# A nanobody against a replication-relaxation family protein

The target, a replication-relaxation family protein from Gammaproteobacteria: MTLEQYNVSHAKRQARNAEKTRLTLRWLREELCSTAELVARRLGIAAVQPVYRFLDSLVAKGLLVRAKYPVDGRQVSVWGLTPHGVAFSLGSPQNSEKIVR

The starting binder, a 122-residue nanobody: QVQLQESGGGLVQAGGSLRLSCAASGNISSIYRMGWYRQAPGKEREFVAGISRFGFTDYADSVKGRFTISRDNAKNTVYLQMNSLKPEDTAVYYCAVRTPGRYYLSGNVDYWGQGTQVTVSS

Folding the sequences together gives this model.
Amino acid sequence: MTLEQYNVSHAKRQARNAEKTRLTLRWLREELCSTAELVARRLGIAAVQPVYRFLDSLVAKGLLVRAKYPVDGRQVSVWGLTPHGVAFSLGSPQNSEKIVR
Amino acid sequence: QVQLQESGGGLVQAGGSLRLSCAASGNISSIYRMGWYRQAPGKEREFVAGISRFGFTDYADSVKGRFTISRDNAKNTVYLQMNSLKPEDTAVYYCAVRTPGRYYLSGNVDYWGQGTQVTVSS
């Protein structure tokens, strides 16, 4: 792999990660909160485990918070935006008019 | 099953205020989002306001600054305070609930109330 090929590959990966984050934060503003299964469905990802880790990485960055709800005798995780996550999501002009409170 | 009961609708003059209530009962442990929609005669049902379990709110652009959604955690009740009402706000207002779903694949509006009429006279 040449340095130029590495730099292009890295830039494409960063763009995909940024888009995934942008779409997730936008959807969470519109839905106000969500499960990993619904985020996975929205992103077109078949396996939920990578999405669970992705959402928890956003929790680690202070953009999301996670809580659990009992549903039919099971604990279901739900993620929602923090105030920092709302502010972060509003850095784009297309996101500025849909504020999650 | 979740049951929703709206109240607080009525007739009011333009510039006036109303407060809608929506009480949820039944299998309420799975509720993670509640909100309000409205439907005027001959128009499609449209989103008005929503509130998440985390307390985050969202509003349709047409009601921002005039309407405020809030909830009473102890009573599983959501309120819509409607100020500075306009004739264009005339509609049937519906309470809506979202749940994670039994299969964790659904976050749609799972339950609707029967609706409460709001009429704003000019």

The site spans the target's helical residues Arg29, Glu30, Glu31, Glu37, Leu38 and Arg41, its loop residues Leu32 and Cys33, and strand residues from Val65 to Gly80. Numbering is sequential along each chain and follows no antibody scheme. Every structure and outcome here is computed, with no measured affinity behind it.

Mutations are always in the binder, whose binding loops are CDR1, CDR2 and CDR3. Each variant is built on the running best and compared with it.

## CDR2 and its neighboring loops

Q: The starting design has no reliable pose to read contacts from. Are arginine 53 to isoleucine in CDR2 and leucine 105 to serine in CDR3 likely to hurt the interaction?

A: No, they are predicted to help, and both carry forward. Ile53 rests against target Tyr69, while Ser105 finds no lasting partner. A hydrophobic side chain plausibly suits that ring, though either mutation could be responsible.

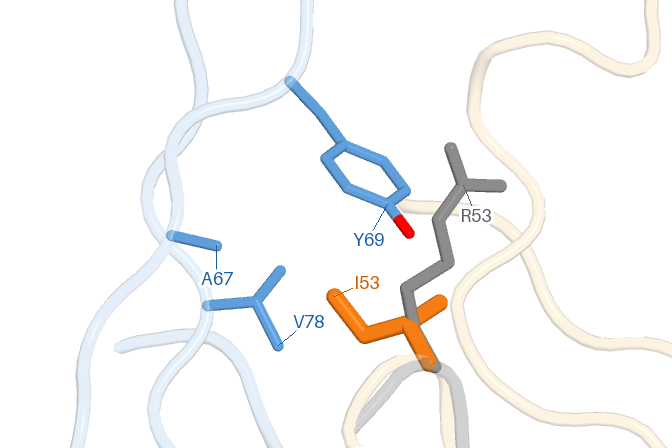
Arginine 53 to isoleucine near target Ala67, Tyr69 and Val78, with the old side chain gray, the new one orange and target residues blue. Only one of the repeated predictions is pictured each time, with dashes for its possible hydrogen bonds; the text goes by what most predictions agree on, which may be fewer bonds.

Q: Binder Asp58 lies against target Leu32. Can you say whether aspartate 58 to serine raises predicted binding?

A: It does, giving a new running best. Ser58 keeps that contact and hydrogen-bonds to the backbone of target Arg29, while binder Arg102 gains a backbone hydrogen bond to target Arg74. Shedding a negative charge near the target's glutamates may also help.

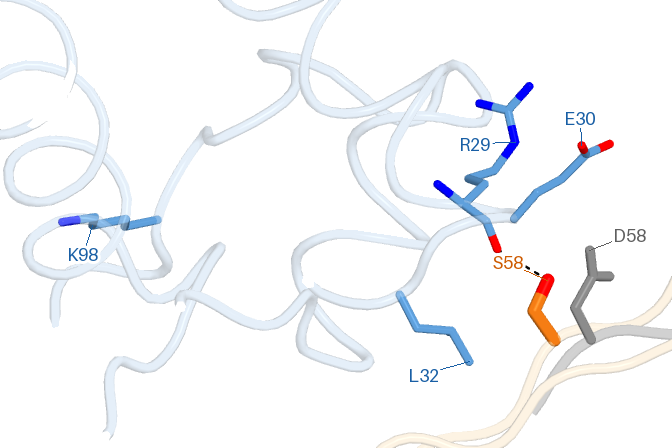
Aspartate 58 to serine near target Arg29, Glu30 and Leu32.

Q: Binder Arg33 hydrogen-bonds to the backbone of target Glu30 and Glu31 and touches Glu31 and Cys33. Binder Phe56 meets target Leu81, Thr82 and Pro83. Are arginine 33 to tyrosine and phenylalanine 56 to isoleucine harmful or helpful?

A: Harmful, by prediction. Tyr33 touches only target Leu32, and Ile56 only Pro83. The lost hydrogen bonds are a plausible cause, but neither mutation is isolated.

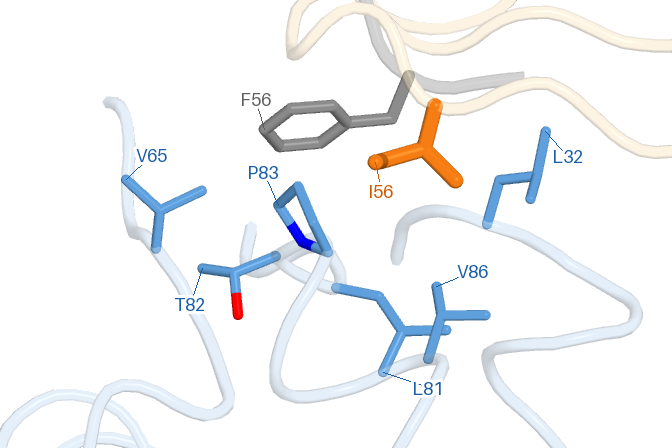
Phenylalanine 56 to isoleucine near target Leu81, Thr82 and Pro83.

Q: Binder Phe54 nestles against target Val65, Arg66, Ala67 and Gly80. Is phenylalanine 54 to tyrosine likely to hurt?

A: Yes, it likely does. Tyr54 adds hydrogen bonds to the backbone of target Ala67 and Val78 but loses Arg66. Burying a hydroxyl means stripping away its water, and the new bonds may not repay that cost.

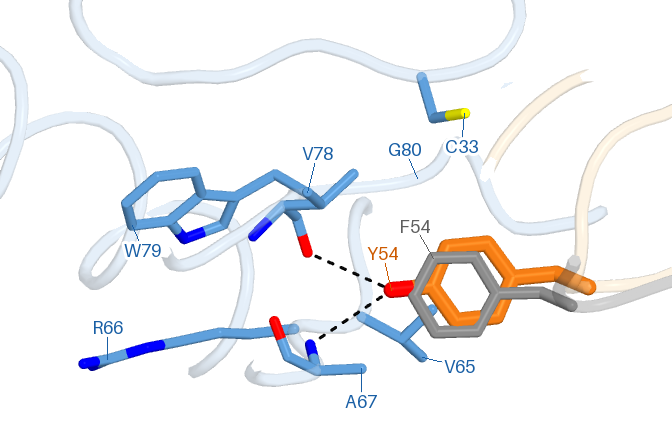
Phenylalanine 54 to tyrosine among target Val65, Arg66, Ala67, Val78 and Gly80.

Q: Binder Ser58 engages target Arg29 and Leu32, Ser105 has no stable partner, and Gly107 grazes target Thr35, Glu37, Leu38 and Arg41. Do serine 58 to glutamine, serine 105 to asparagine and glycine 107 to asparagine raise binding?

A: They don't; predicted binding falls. Gln58 keeps only target Leu32, Asn105 brushes Arg41, and Asn107 makes no lasting contact. The hydrogen bonds to target Arg29 and Arg74 both vanish. Larger side chains may fit poorly at one or more of these positions.

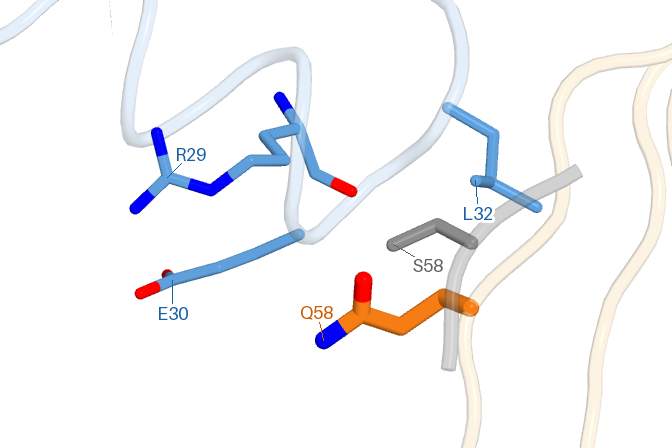
Serine 58 to glutamine near target Arg29, Glu30 and Leu32.

Q: Binder Phe56 still lies on target Leu81, Thr82 and Pro83. Is phenylalanine 56 to serine harmful or helpful?

A: Helpful, in the model, and Ser56 joins the running best. It gives up that patch and merely skims target Leu32, so the contacts don't explain the gain.

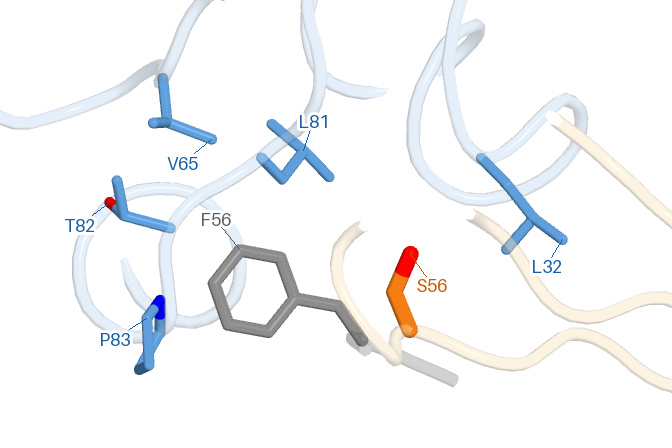
Phenylalanine 56 to serine near target Leu32, Leu81, Thr82 and Pro83.

## The loops around the target's strands

Q: Binder Ile53 touches target Tyr69, binder Pro100 touches target Tyr69, Val71 and Val76, and binder Asn108 touches target Leu38. Are isoleucine 53 to phenylalanine, proline 100 to leucine and asparagine 108 to arginine likely to hurt?

A: Yes, the predicted loss is large. Phe53 adds target Ala67, Leu100 loses Val76, and Arg108 only grazes Glu31. Binder Ser30, Tyr32 and Ser52 each lose a contact too, suggesting that the added bulk unsettles neighboring loops.

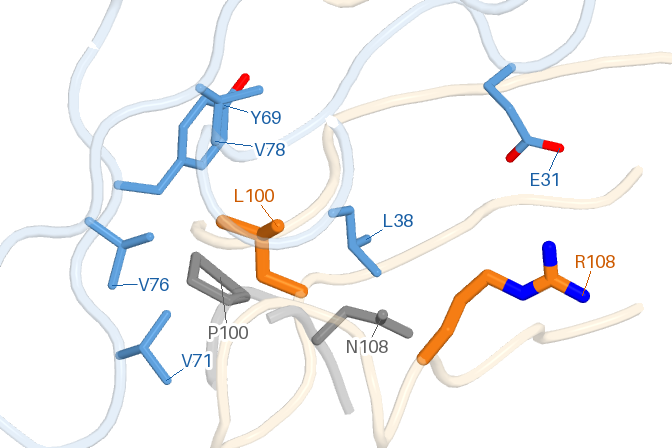
Proline 100 to leucine and asparagine 108 to arginine, with target Glu31, Leu38, Tyr69, Val71 and Val76.

Q: Binder Ile28, in CDR1, has no persistent contact with the target. Does isoleucine 28 to threonine raise binding?

A: It doesn't; predicted binding is about flat, and Ile28 stays. Thr28 finds no partner either, which probably explains why its polarity matters so little.

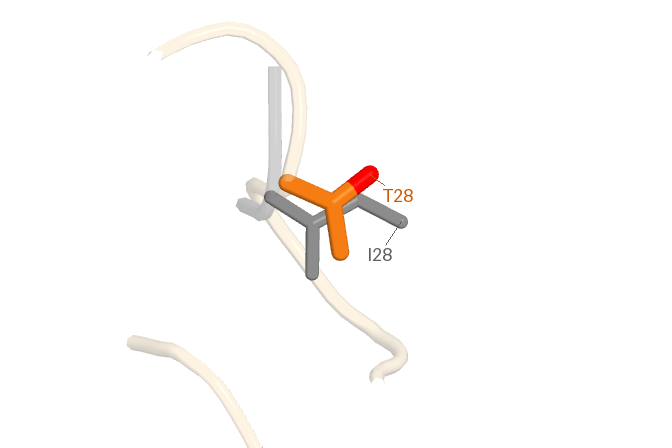
Isoleucine 28 to threonine, with no target residue close enough to draw.

Q: Binder Ser30 touches target Tyr69, and binder Tyr32 lies across target Cys33, Tyr69 and Val78. Are serine 30 to lysine and tyrosine 32 to glutamine harmful or helpful?

A: Very harmful, by prediction. Lys30 only skims target Tyr69 through Asp72, Gln32 loses Tyr69, and binder Ser52 and Asn108 lose contacts. This largely hydrophobic patch probably disfavors long polar side chains, though the blame cannot be divided.

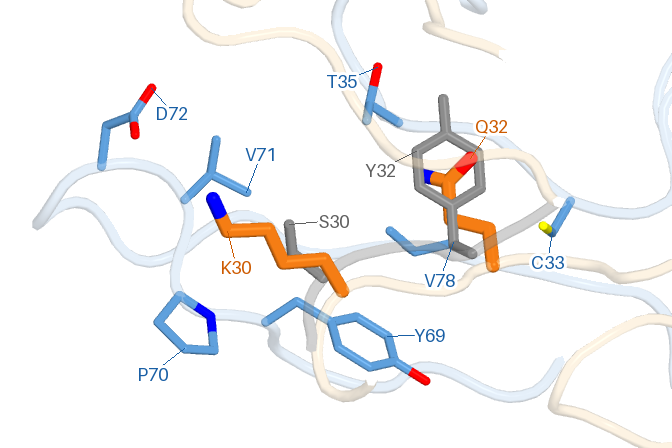
Serine 30 to lysine and tyrosine 32 to glutamine near target Cys33, Tyr69, Val71 and Val78.

Q: Binder Ser52 touches target Cys33, and Tyr104 leans on target Arg74. Binder Phe54 now contacts target Cys33, Val65 to Ala67 and Val78 to Gly80. Are serine 52 to valine, phenylalanine 54 to leucine and tyrosine 104 to aspartate likely to hurt?

A: Yes, severely, in the prediction. No dependable pose remains. Losing the well-surrounded ring at 54 is a reasonable suspect, but the other mutations may contribute.

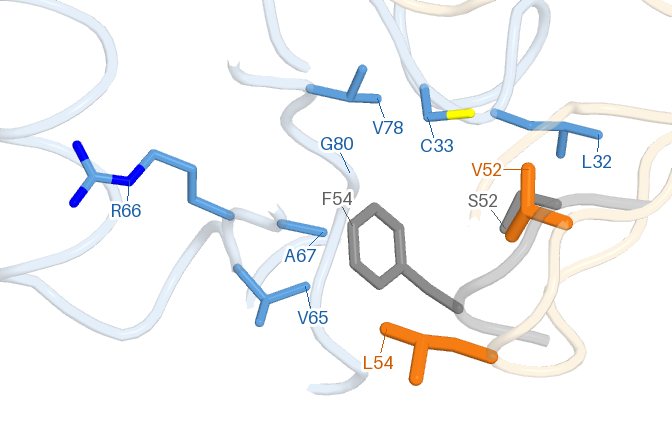
Serine 52 to valine and phenylalanine 54 to leucine, overlaid on the earlier pose near target Cys33, Val65, Ala67 and Val78.

## CDR3 and the loops beside it

Q: Binder Thr99 holds no regular contact with the target. Can you say whether threonine 99 to lysine raises binding?

A: It doesn't; it lowers predicted binding. Lys99 has no partner either, while binder Arg33 gains target Leu32 and Tyr104 gains Glu37. These contacts don't account for the loss, which may come through loop shape.

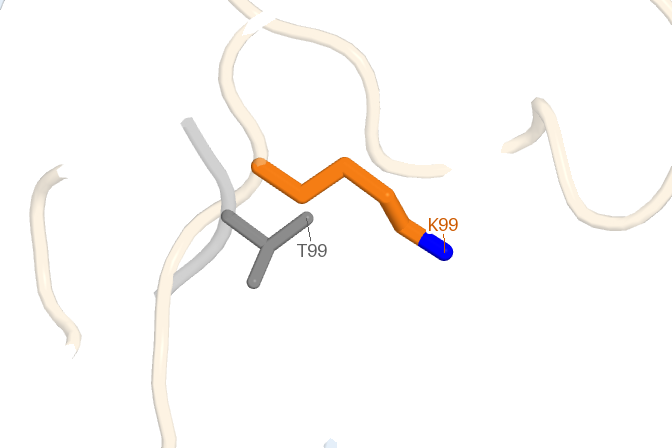
Threonine 99 to lysine, with no target residue near enough to show.

Q: Binder Ser30 touches target Tyr69, Arg102 forms a salt bridge with target Asp72, and Asn108 touches target Leu38. Are serine 30 to leucine, arginine 102 to lysine and asparagine 108 to arginine harmful or helpful?

A: Helpful, as modelled, and all three carry forward. Leu30 covers target Tyr69 and Val71, while Arg108 keeps Leu38 and forms a salt bridge with Glu31. These gains may outweigh the losses: Lys102 gives up its bridge and just grazes target Arg74, binder Tyr32 leaves Tyr69, and Pro100 leaves Val71. Arg108 also appeared in a much poorer variant, so its company seems to matter.

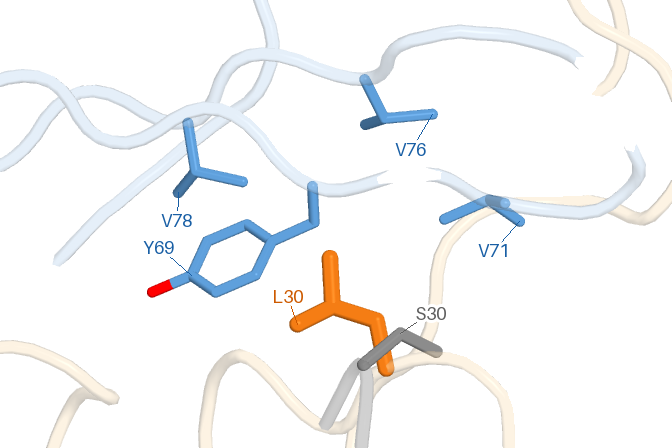
Serine 30 to leucine near target Tyr69 and Val71.

Q: Binder Ser58 touches target Leu32, Thr99 has no partner, and Pro100 rests on target Val76. Are serine 58 to asparagine, threonine 99 to lysine and proline 100 to leucine likely to hurt?

A: Yes, they likely do. Yet Asn58 adds a hydrogen bond to the backbone of target Glu30, and Leu100 adds Tyr69 and Val78. Lys99, again without a partner, was unfavorable alone and may be the cause.

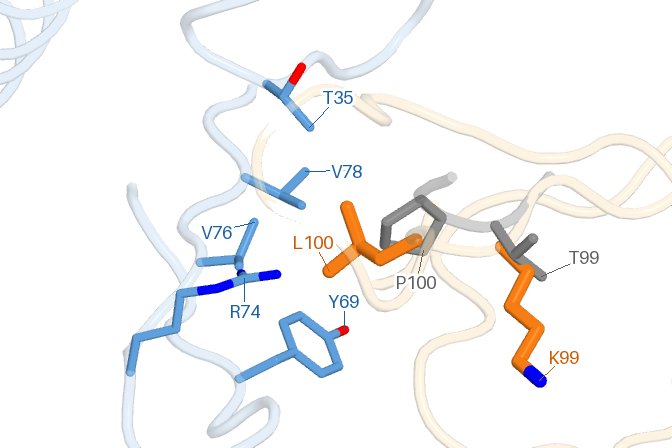
Threonine 99 to lysine and proline 100 to leucine near target Tyr69, Val76 and Val78.

Q: Binder Ser52 sits against target Leu32 and Cys33. Does serine 52 to arginine raise binding?

A: It doesn't; predicted binding drops sharply. The nanobody takes a different pose, with Arg52 just brushing target Val100. The original spot probably has no room for a long, charged side chain.

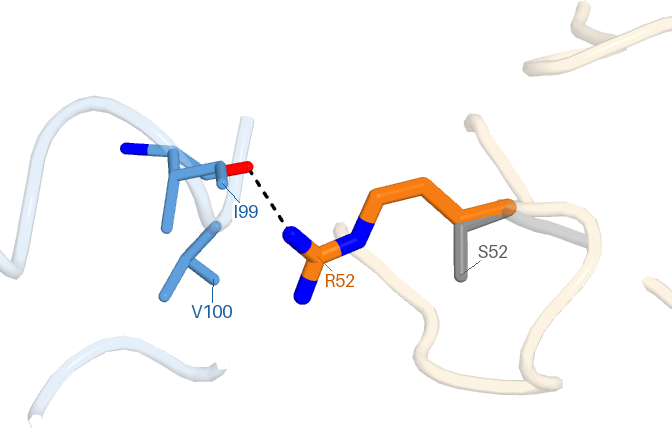
Serine 52 to arginine near target Ile99 and Val100, with the earlier binder overlaid on the variant's pose.

Q: Binder Ile28 has no partner, Leu30 covers target Tyr69 and Val71, and Pro100 touches target Val76. Are isoleucine 28 to threonine, leucine 30 to serine and proline 100 to leucine harmful or helpful?

A: Harmful, by a wide predicted margin. Thr28 stays out of contact, Ser30 only grazes its two partners, and binder Ser105 loses a backbone hydrogen bond to target Arg41. Leu100 spreads over target Tyr69, Val71, Val76 and Val78. Since Thr28 was neutral alone, the likelier causes are thinner packing at 30 and the loss of proline's rigidity.

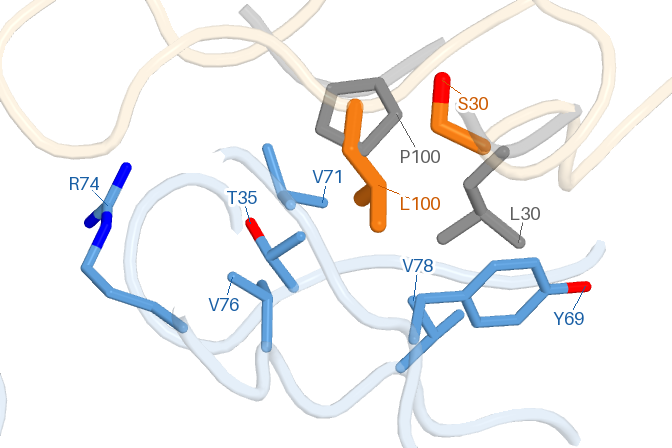
Leucine 30 to serine and proline 100 to leucine near target Tyr69, Val71, Val76 and Val78.

Q: Binder Arg98 forms a salt bridge with target Glu31. Is arginine 98 to lysine likely to hurt?

A: Yes, the predicted loss is large. Lys98 keeps the bridge, but the pose shifts: binder Arg108 loses target Glu31 and Leu38, and binder Tyr32 replaces Leu30 on target Tyr69. Arginine's broad, flat tip may set a geometry that lysine's charge alone cannot.

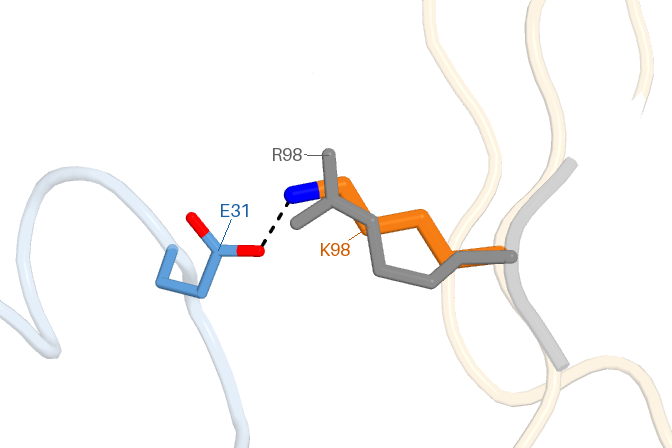
Arginine 98 to lysine beside target Glu31.

Q: Binder Tyr104 leans on target Arg74. Can you say whether tyrosine 104 to isoleucine raises binding?

A: It doesn't; predicted binding is roughly unchanged, and Tyr104 stays. Ile104 touches target Glu37 instead, perhaps trading one modest contact for another.

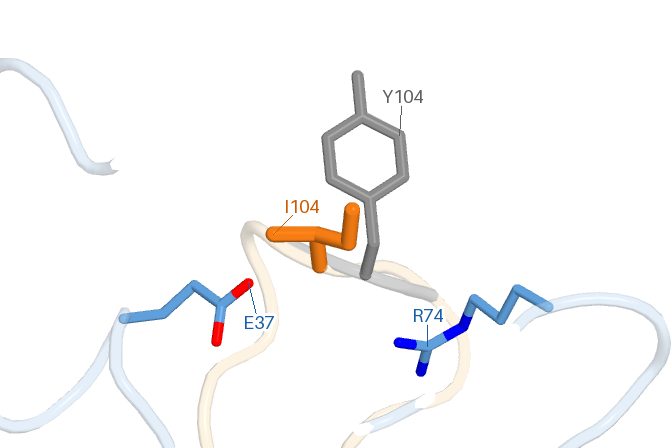
Tyrosine 104 to isoleucine near target Glu37 and Arg74.

## What this target wants

The overall best design carries Leu30, Ile53, Ser56, Ser58, Lys102, Ser105 and Arg108. It is predicted to bind far better than the start, with moderate confidence in its interface.

Its sequence: QVQLQESGGGLVQAGGSLRLSCAASGNISLIYRMGWYRQAPGKEREFVAGISIFGSTSYADSVKGRFTISRDNAKNTVYLQMNSLKPEDTAVYYCAVRTPGKYYSSGRVDYWGQGTQVTVSS

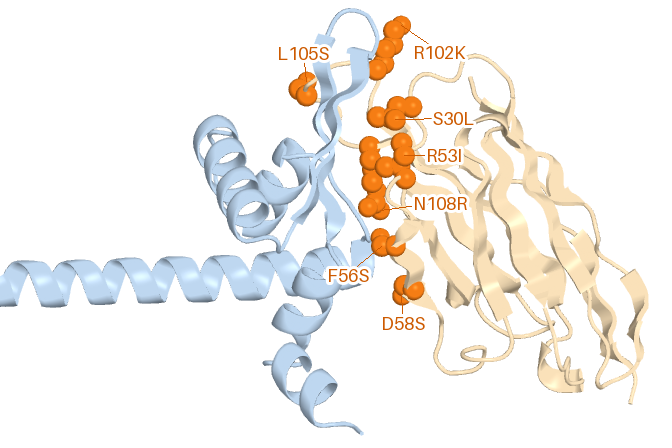
The final complex, with the target pale blue, the binder pale orange and side chains that differ from the start as orange spheres.

The predictions favor hydrophobic cover for the target's strands. Binder Phe54 has the broadest footing, around target Val65 to Ala67 and Val78 to Gly80. Binder Leu30 and Ile53 cover target Tyr69, Tyr32 meets Cys33 and Val78, and Pro100 meets Val76, though these four are never mutated alone.

At target Glu31, the predictions favor arginine at binder position 98, supported by Arg108. Near target Leu32, they favor small, neutral serines at 52, 56 and 58. Binder Gly101 and Ser105 add backbone hydrogen bonds to target Arg74 and Arg41, while positions 28 and 104 each tolerate the one substitution tried alone.

The models argue against arginine at binder position 52, tyrosine at 54, and lysine at 98 or 99. Leucine at 100 is also suspect, since every combination containing it fares worse, even when it touches more of the target.